User: The target is a gammaproteobacterial 8-oxo-dGTP diphosphatase: MSILKEIHVAVGVVKRNDTFFICKRSKEQHQGGLWEFPGGKVEPGESVFEALSRELSEEIGIQVHSSTPFMVIQHRYSDKNVRLDVHLVEDFEGEPLGAEGQECTWVSNEKLDEYDFPKANEEILKKLLKC

The starting design is a 94-residue minibinder: SPEAAAKLAGLLALLEKHREHAEDILEISAIVFYEAEEKGITDRQEIVNDIYNLVRRIFKHSIPDEDLTLFAKYLENEEVFEEYDRMVKEWAAQ

This is the structural model for those sequences.
Amino acid sequence: MSILKEIHVAVGVVKRNDTFFICKRSKEQHQGGLWEFPGGKVEPGESVFEALSRELSEEIGIQVHSSTPFMVIQHRYSDKNVRLDVHLVEDFEGEPLGAEGQECTWVSNEKLDEYDFPKANEEILKKLLKC
Amino acid sequence: SPEAAAKLAGLLALLEKHREHAEDILEISAIVFYEAEEKGITDRQEIVNDIYNLVRRIFKHSIPDEDLTLFAKYLENEEVFEEYDRMVKEWAAQ
């Protein structure tokens, strides 16, 4: 029975010098042109940090040294739950790039609203804009 | 319409192809539909985008990108979307 299952996702807000690293989907994927923060599923037996380390190495080619809990987003209906652990990533090695071929850029806090994100990321953006 | 019926059949075939994940996909869809209602979100494309984003992020290592793209593309059809919404809510009520 899967109805009591929690689906766990790690999201990395990679920050450097008051800028944030964001990636854009390719034109060939659904919603080509929308931006997102990198991340992915936390697999059984992984911590959030371990999942972020694996996903960010794969997606943007960096080696994460540490991460800081930033916020938790819960999507809940009945006994069903998707949990997003969003971490701030400031302590990493390597220069971020679109290692999977995706377009990526650094964006300043005040310019975040110039980029189109999925509405589901609105809470993340709201918190970033407060900072 | 015959076009919408073919797209719905395509959507259902994708769920069957990935049946080991189908219940999770239906759960994610139900969550997004419920949250949209709670927040007064009525833009179909916005809801489809939210479903797609969660499903992709969770299953990118298990479901090919082309199937995820087809899944979202079928849901962009208004008639398919409305039927999927109904099916998901009926499934969740069991």
């Amino acid at each position: 029975m899967s109805i009591l299952k929690e689906i766990h996702v790690a999201v990395g807000v990679v920050k450097r010098n008051d800028t944030f690293f964001i990636c854009k989907r390719s034109k060939e994927q659904h919603q080509g042109g929308l931006w997102e923060f990198p991340g992915g599923k936390v697999e059984p037996g992984e911590s959030v940090f371990e999942a972020l380390s694996r996903e960010l190495s794969e997606e943007i080619g960096i080696q994460v040294h540490s991460s800081t809990p930033f916020m938790v987003i819960q999507h809940r209906y009945s006994d069903k739950n998707v949990r997003l652990d969003v971490h701030l990533v400031e302590d990493f090695e390597g220069e971020p790039l679109g290692a999977e071929g995706q377009e990526c850029t650094w964006v300043s806090n005040e310019k975040l609203d110039e980029y189109d994100f999925p509405k589901a990321n609105e809470e993340i953006l709201k918190k970033l804009l407060k900072c | 319409s015959p076009e919408a019926a073919a797209k719905l059949a395509g959507l259902l075939a994708l769920l069957e192809k990935h049946r080991e994940h189908a219940e999770d996909i239906l759960e994610i869809s139900a969550i997004v539909f419920y949250e949209a209602e709670e927040k007064g979100i009525t833009d179909r494309q916005e809801i489809v985008n939210d479903i797609y984003n969660l499903v992709r992020r969770i299953f990118k290592h298990s479901i090919p990108d082309e199937d995820l793209t087809l899944f979202a593309k079928y849901l962009e059809n208004e008639e398919v979307f409305e039927e999927y919404d109904r099916m998901v809510k009926e499934w969740a009520a069991q």

How does it sit?

Advisor: Binder helices 2 and 3 form most of the interface. Their Ile28 and Ile58 meet target Ile7, while Ile31 lies across the strands bearing target His75, Tyr77 and Lys80. Binder Arg56, Arg57 and Lys60 pair with target glutamates. All structures and effects here are computed, and none is confirmed by experiment.

User: What do the binder substitutions E27L and E76W do?

Advisor: The pair is predicted to be neutral. In helix 2, Leu27 rests against target Lys80 as glutamate did. In helix 4, Trp76 gives up a hydrogen bond to target His30.

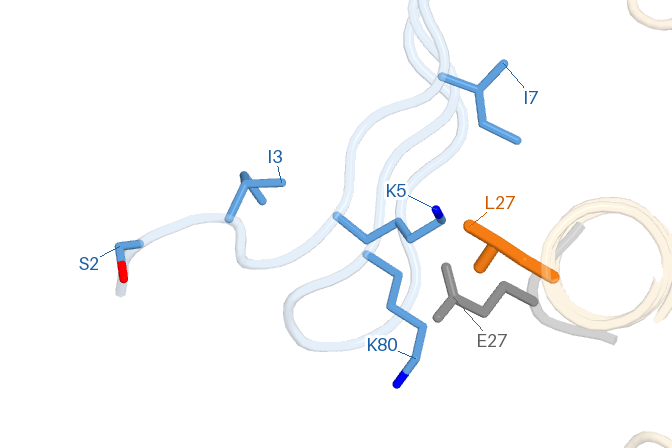
E27L near target Lys5 and Lys80, with the old side chain gray, the new one orange and target residues blue. Each close-up shows one of several predicted models, with close polar atoms joined by dashes; the description keeps to bonds found in a majority of the models.

User: And E27L with E76S?

Advisor: Predicted binding is unchanged. Leu27 touches target Lys5 and Lys80, and Ser76 also lacks the bond to target His30, which suggests that bond is dispensable.

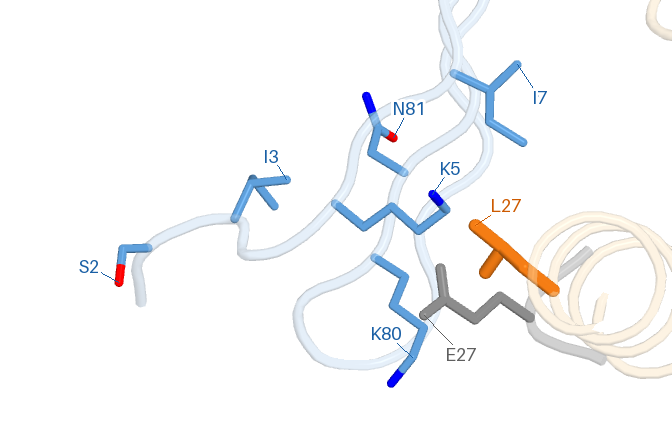
E27L beside target Lys5, Ile7 and Lys80.

User: What about E23Y with E76H?

Advisor: The calculation shows no preference, so the start remains the working design. Position 23 in helix 2 makes no lasting target contact before or after, and His76 drops the bond to target His30.

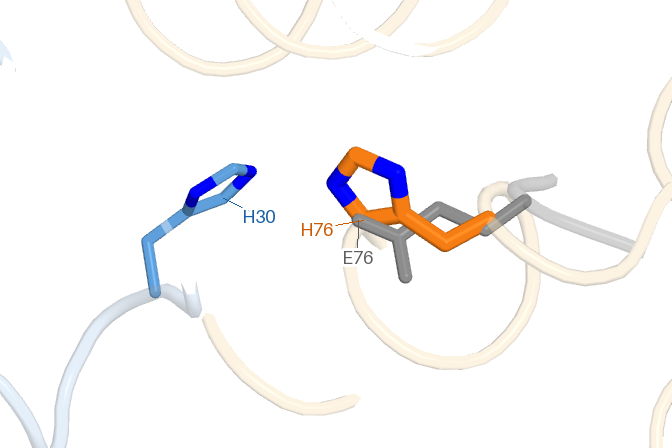
E76H beside target His30.

User: How does I28Q fare?

Advisor: It is disfavored by the calculation. Ile28 in helix 2 lies against target Ile7, and a polar amide probably suits that hydrophobic neighbor poorly. The variant cannot be placed reliably, so its contacts are unknown.

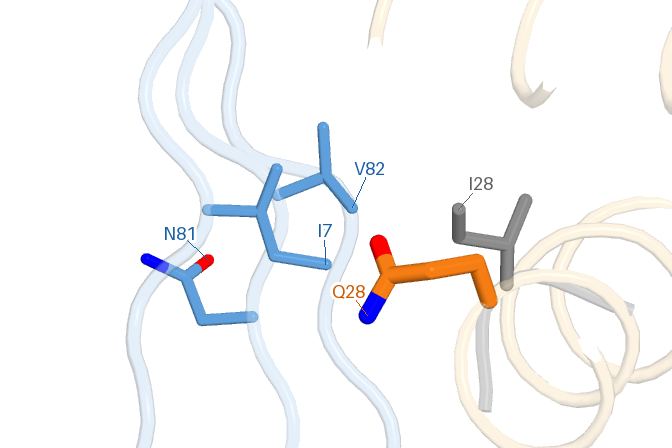
I28Q laid onto the earlier design's pose, near target Ile7 and Val82.

User: And H61T?

Advisor: This substitution is predicted to be neutral. In the loop after helix 3, threonine loses histidine's hydrogen bond to target Glu55, apparently at little cost.

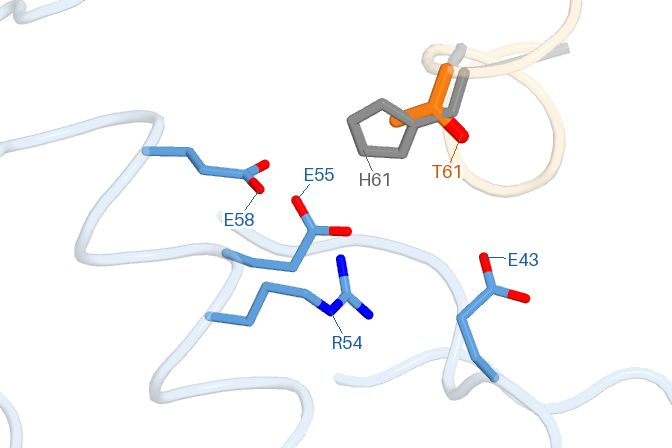
H61T near target Glu55 and Glu58.

User: What happens with I58N and E76Q?

Advisor: Predicted binding is sharply reduced, and no dependable pose emerges. Ile58 in helix 3 covers target Ile7 and Val9, a nonpolar surface ill suited to asparagine. Earlier variants tolerate losing the bond from Glu76 to target His30, so I58N is the likelier cause, though it is not isolated.

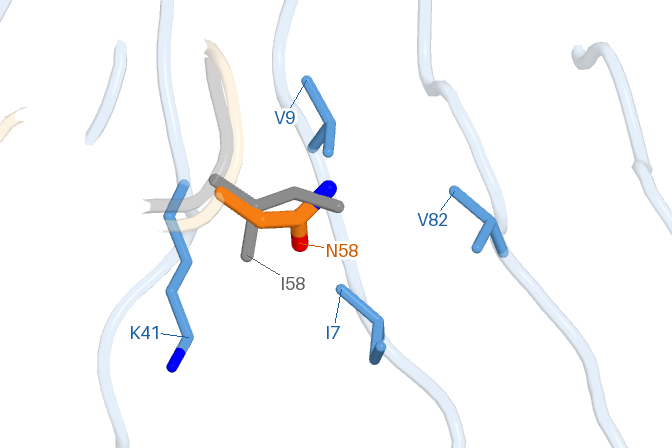
I58N laid onto the earlier design's pose, near target Ile7 and Val9.

User: What about E46D with N53R?

Advisor: Together these helix 3 substitutions are computed to be neutral. The shorter Asp46 no longer reaches target Lys119. Arg53 stays against target Pro118 but loses asparagine's hydrogen bonds to target Arg25 and Gln31. A new salt bridge from binder Lys39 to target Glu123 may compensate.

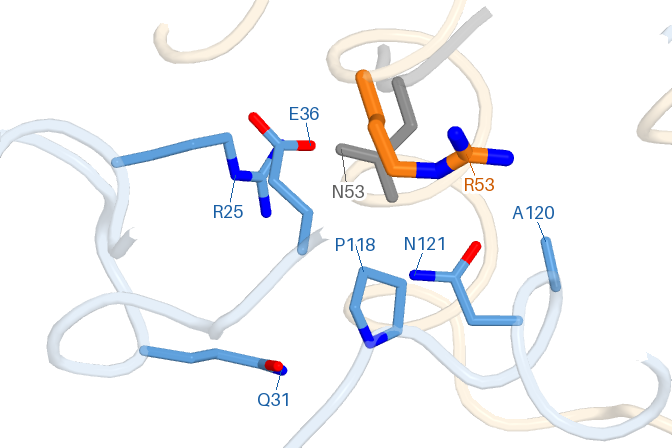
N53R among target Arg25, Gln31 and Pro118.

User: And E27D?

Advisor: It is strongly favored by the calculation and becomes the working design. Glu27 merely rests against target Lys80, whereas Asp27 adds salt bridges to both target Lys5 and Lys80. The charge is the same, so the shorter side chain probably positions its carboxylate better between the lysines.

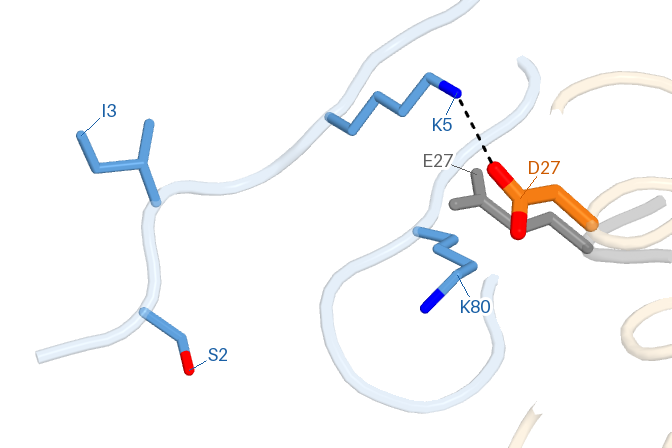
E27D beside target Lys5 and Lys80.

User: From there, what does D27S do?

Advisor: Predicted binding is reduced, so Asp27 stays. Serine still touches target Lys80 but forms neither salt bridge, suggesting that a short side chain also needs the charge here.

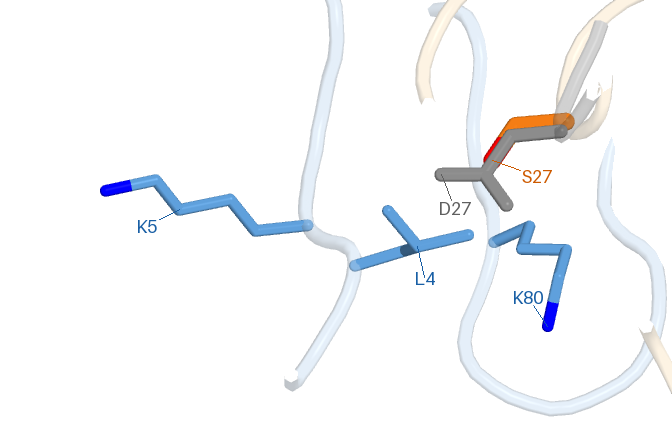
D27S beside target Lys5 and Lys80.

User: How about E46S with D50W?

Advisor: This helix 3 pair is computed to be highly unfavorable. Ser46 loses the salt bridge that Glu46 makes with target Lys119 in the working design. Asp50 only grazes that lysine, while Trp50 presses against target His75 and Ala120. Hydrogen bonds from binder Glu35 to target His75 and binder Asn53 to target Arg25 also disappear. Lost charge, added bulk or both could be responsible.

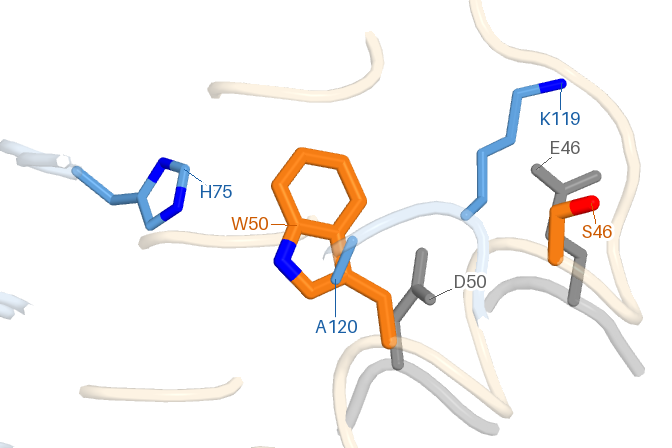
D50W and E46S near target His75, Lys119 and Ala120.

User: And L54P?

Advisor: It is predicted to be strongly deleterious. Leu54 only brushes target Val82, and losing that contact hardly explains the effect. Proline lacks a backbone amide hydrogen and probably distorts helix 3.

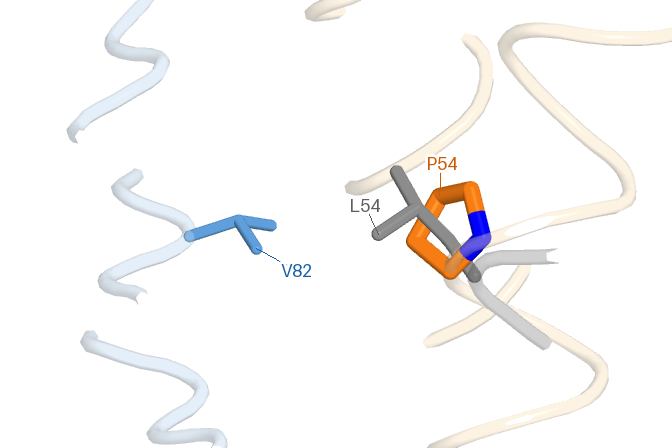
L54P near target Val82.

User: What do Q45N and N53K do?

Advisor: They greatly reduce predicted binding. In helix 3, Asn45 loses a glancing contact with target His30, and Lys53 trades the hydrogen bond to target Arg25 for a salt bridge with target Glu36. Binder Lys60 gains a bridge to target Glu100 but releases the backbone of target Gly39. That rearrangement may be costly; positive charge at 53 alone is a weak explanation, since the Arg53 variant is tolerated.

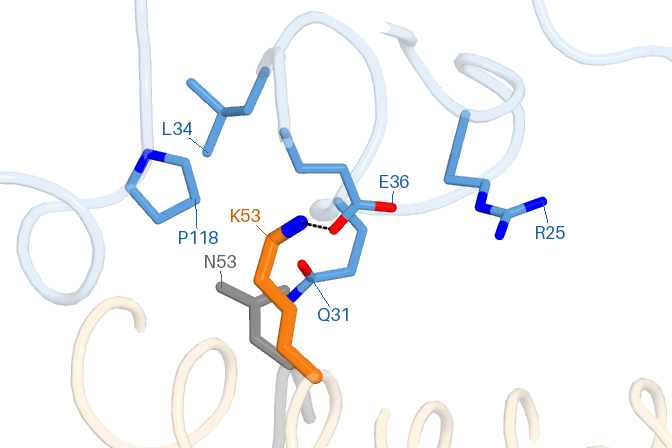
N53K among target Arg25, Glu36 and Pro118.

User: What about E35N?

Advisor: The calculation disfavors it. In helix 2, Asn35 still touches target His75 but loses glutamate's hydrogen bond to it, plausibly because the neutral side chain is too short. Binder Ile31 also slips off target Tyr77.

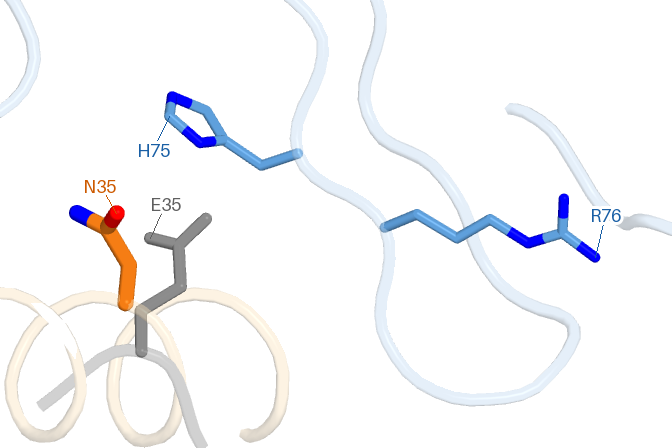
E35N beside target His75 and Arg76.

User: And R56Y with I58V?

Advisor: Predicted binding is improved, and both helix 3 substitutions join the working design. Arg56 pairs with target Glu36 but sits close to the like charge of target Arg25. Tyr56 lies against both and hydrogen-bonds to target Gln29 and Glu36, plausibly relieving repulsion. The smaller Val58 keeps target Ile7 and Lys41 but loses target Val9. Neither substitution is tested alone, so the credit belongs to the pair.

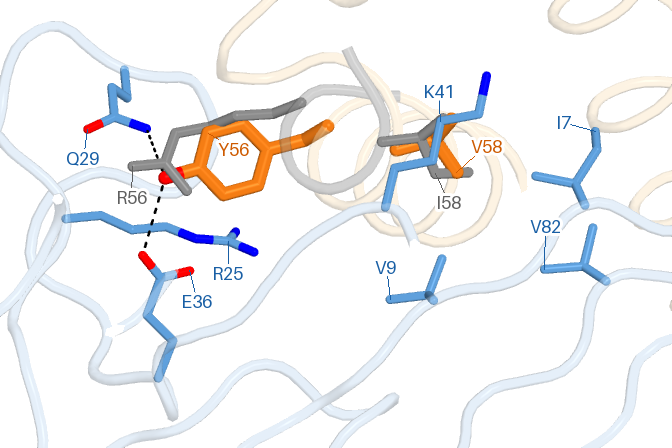
R56Y and I58V with target Ile7, Arg25, Gln29, Glu36 and Lys41.

User: What happens with D27S and I28S?

Advisor: The combination is computed to be very unfavorable. Ser27 touches target Lys80 as Asp27 does, but carries no charge, and Ser28 only skims target Ile7, where isoleucine sits snugly. Earlier single substitutions suggest that both positions contribute.

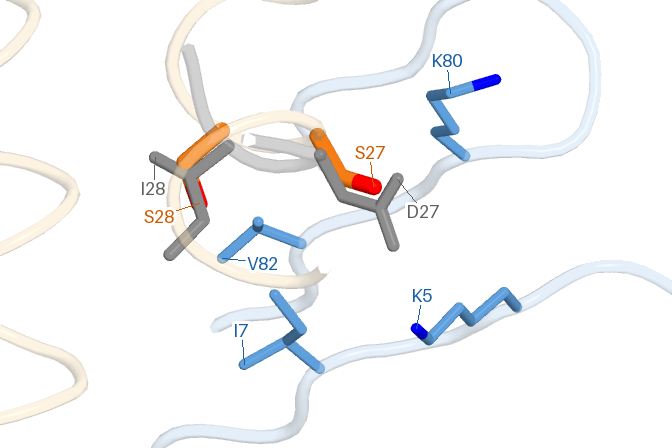
D27S and I28S near target Lys5, Ile7 and Lys80.

User: And R57M?

Advisor: Predicted binding is unchanged, and Arg57 stays in helix 3. Methionine keeps the contact with target Leu84 and loses the hydrogen bond to target Asn121, so a long side chain may matter more here than a charged tip.

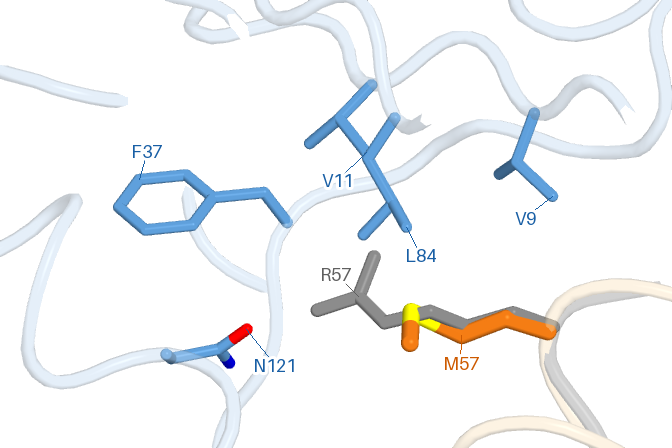
R57M near target Leu84 and Asn121.

User: Which design is best overall?

Advisor: The one carrying E27D, R56Y and I58V, which is predicted to bind far better than the start: SPEAAAKLAGLLALLEKHREHAEDILDISAIVFYEAEEKGITDRQEIVNDIYNLVYRVFKHSIPDEDLTLFAKYLENEEVFEEYDRMVKEWAAQ

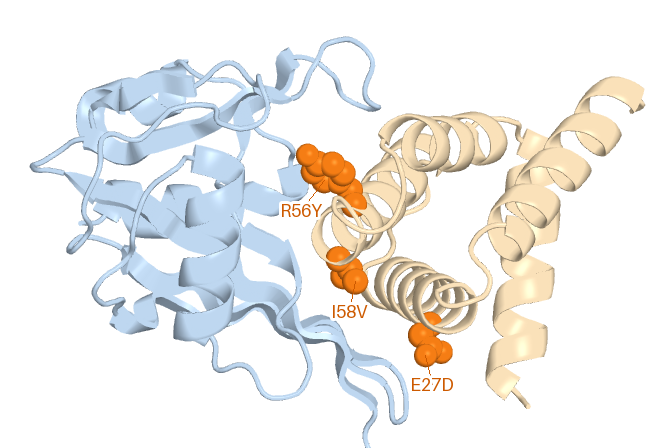
The final complex, with the target pale blue, the binder pale orange and the E27D, R56Y and I58V side chains as orange spheres.

User: What does this target want from a binder?

Advisor: The predictions favor hydrophobic side chains at binder positions 28 and 58 over target Ile7, with Ile31, never varied, spanning the neighboring strands. Around that patch they favor Asp27 near target Lys5 and Lys80, although its salt bridges do not persist in the final model, and Glu35 reaching target His75. Tyr56 beside target Arg25 and Glu36 is favored together with Val58.

Binder positions 23, 57, 61 and 76 appear tolerant of the substitutions tried. The predictions argue against polar residues at 28 or 58, serine at 27, asparagine at 35 and proline at 54, and against the pairs E46S with D50W and Q45N with N53K.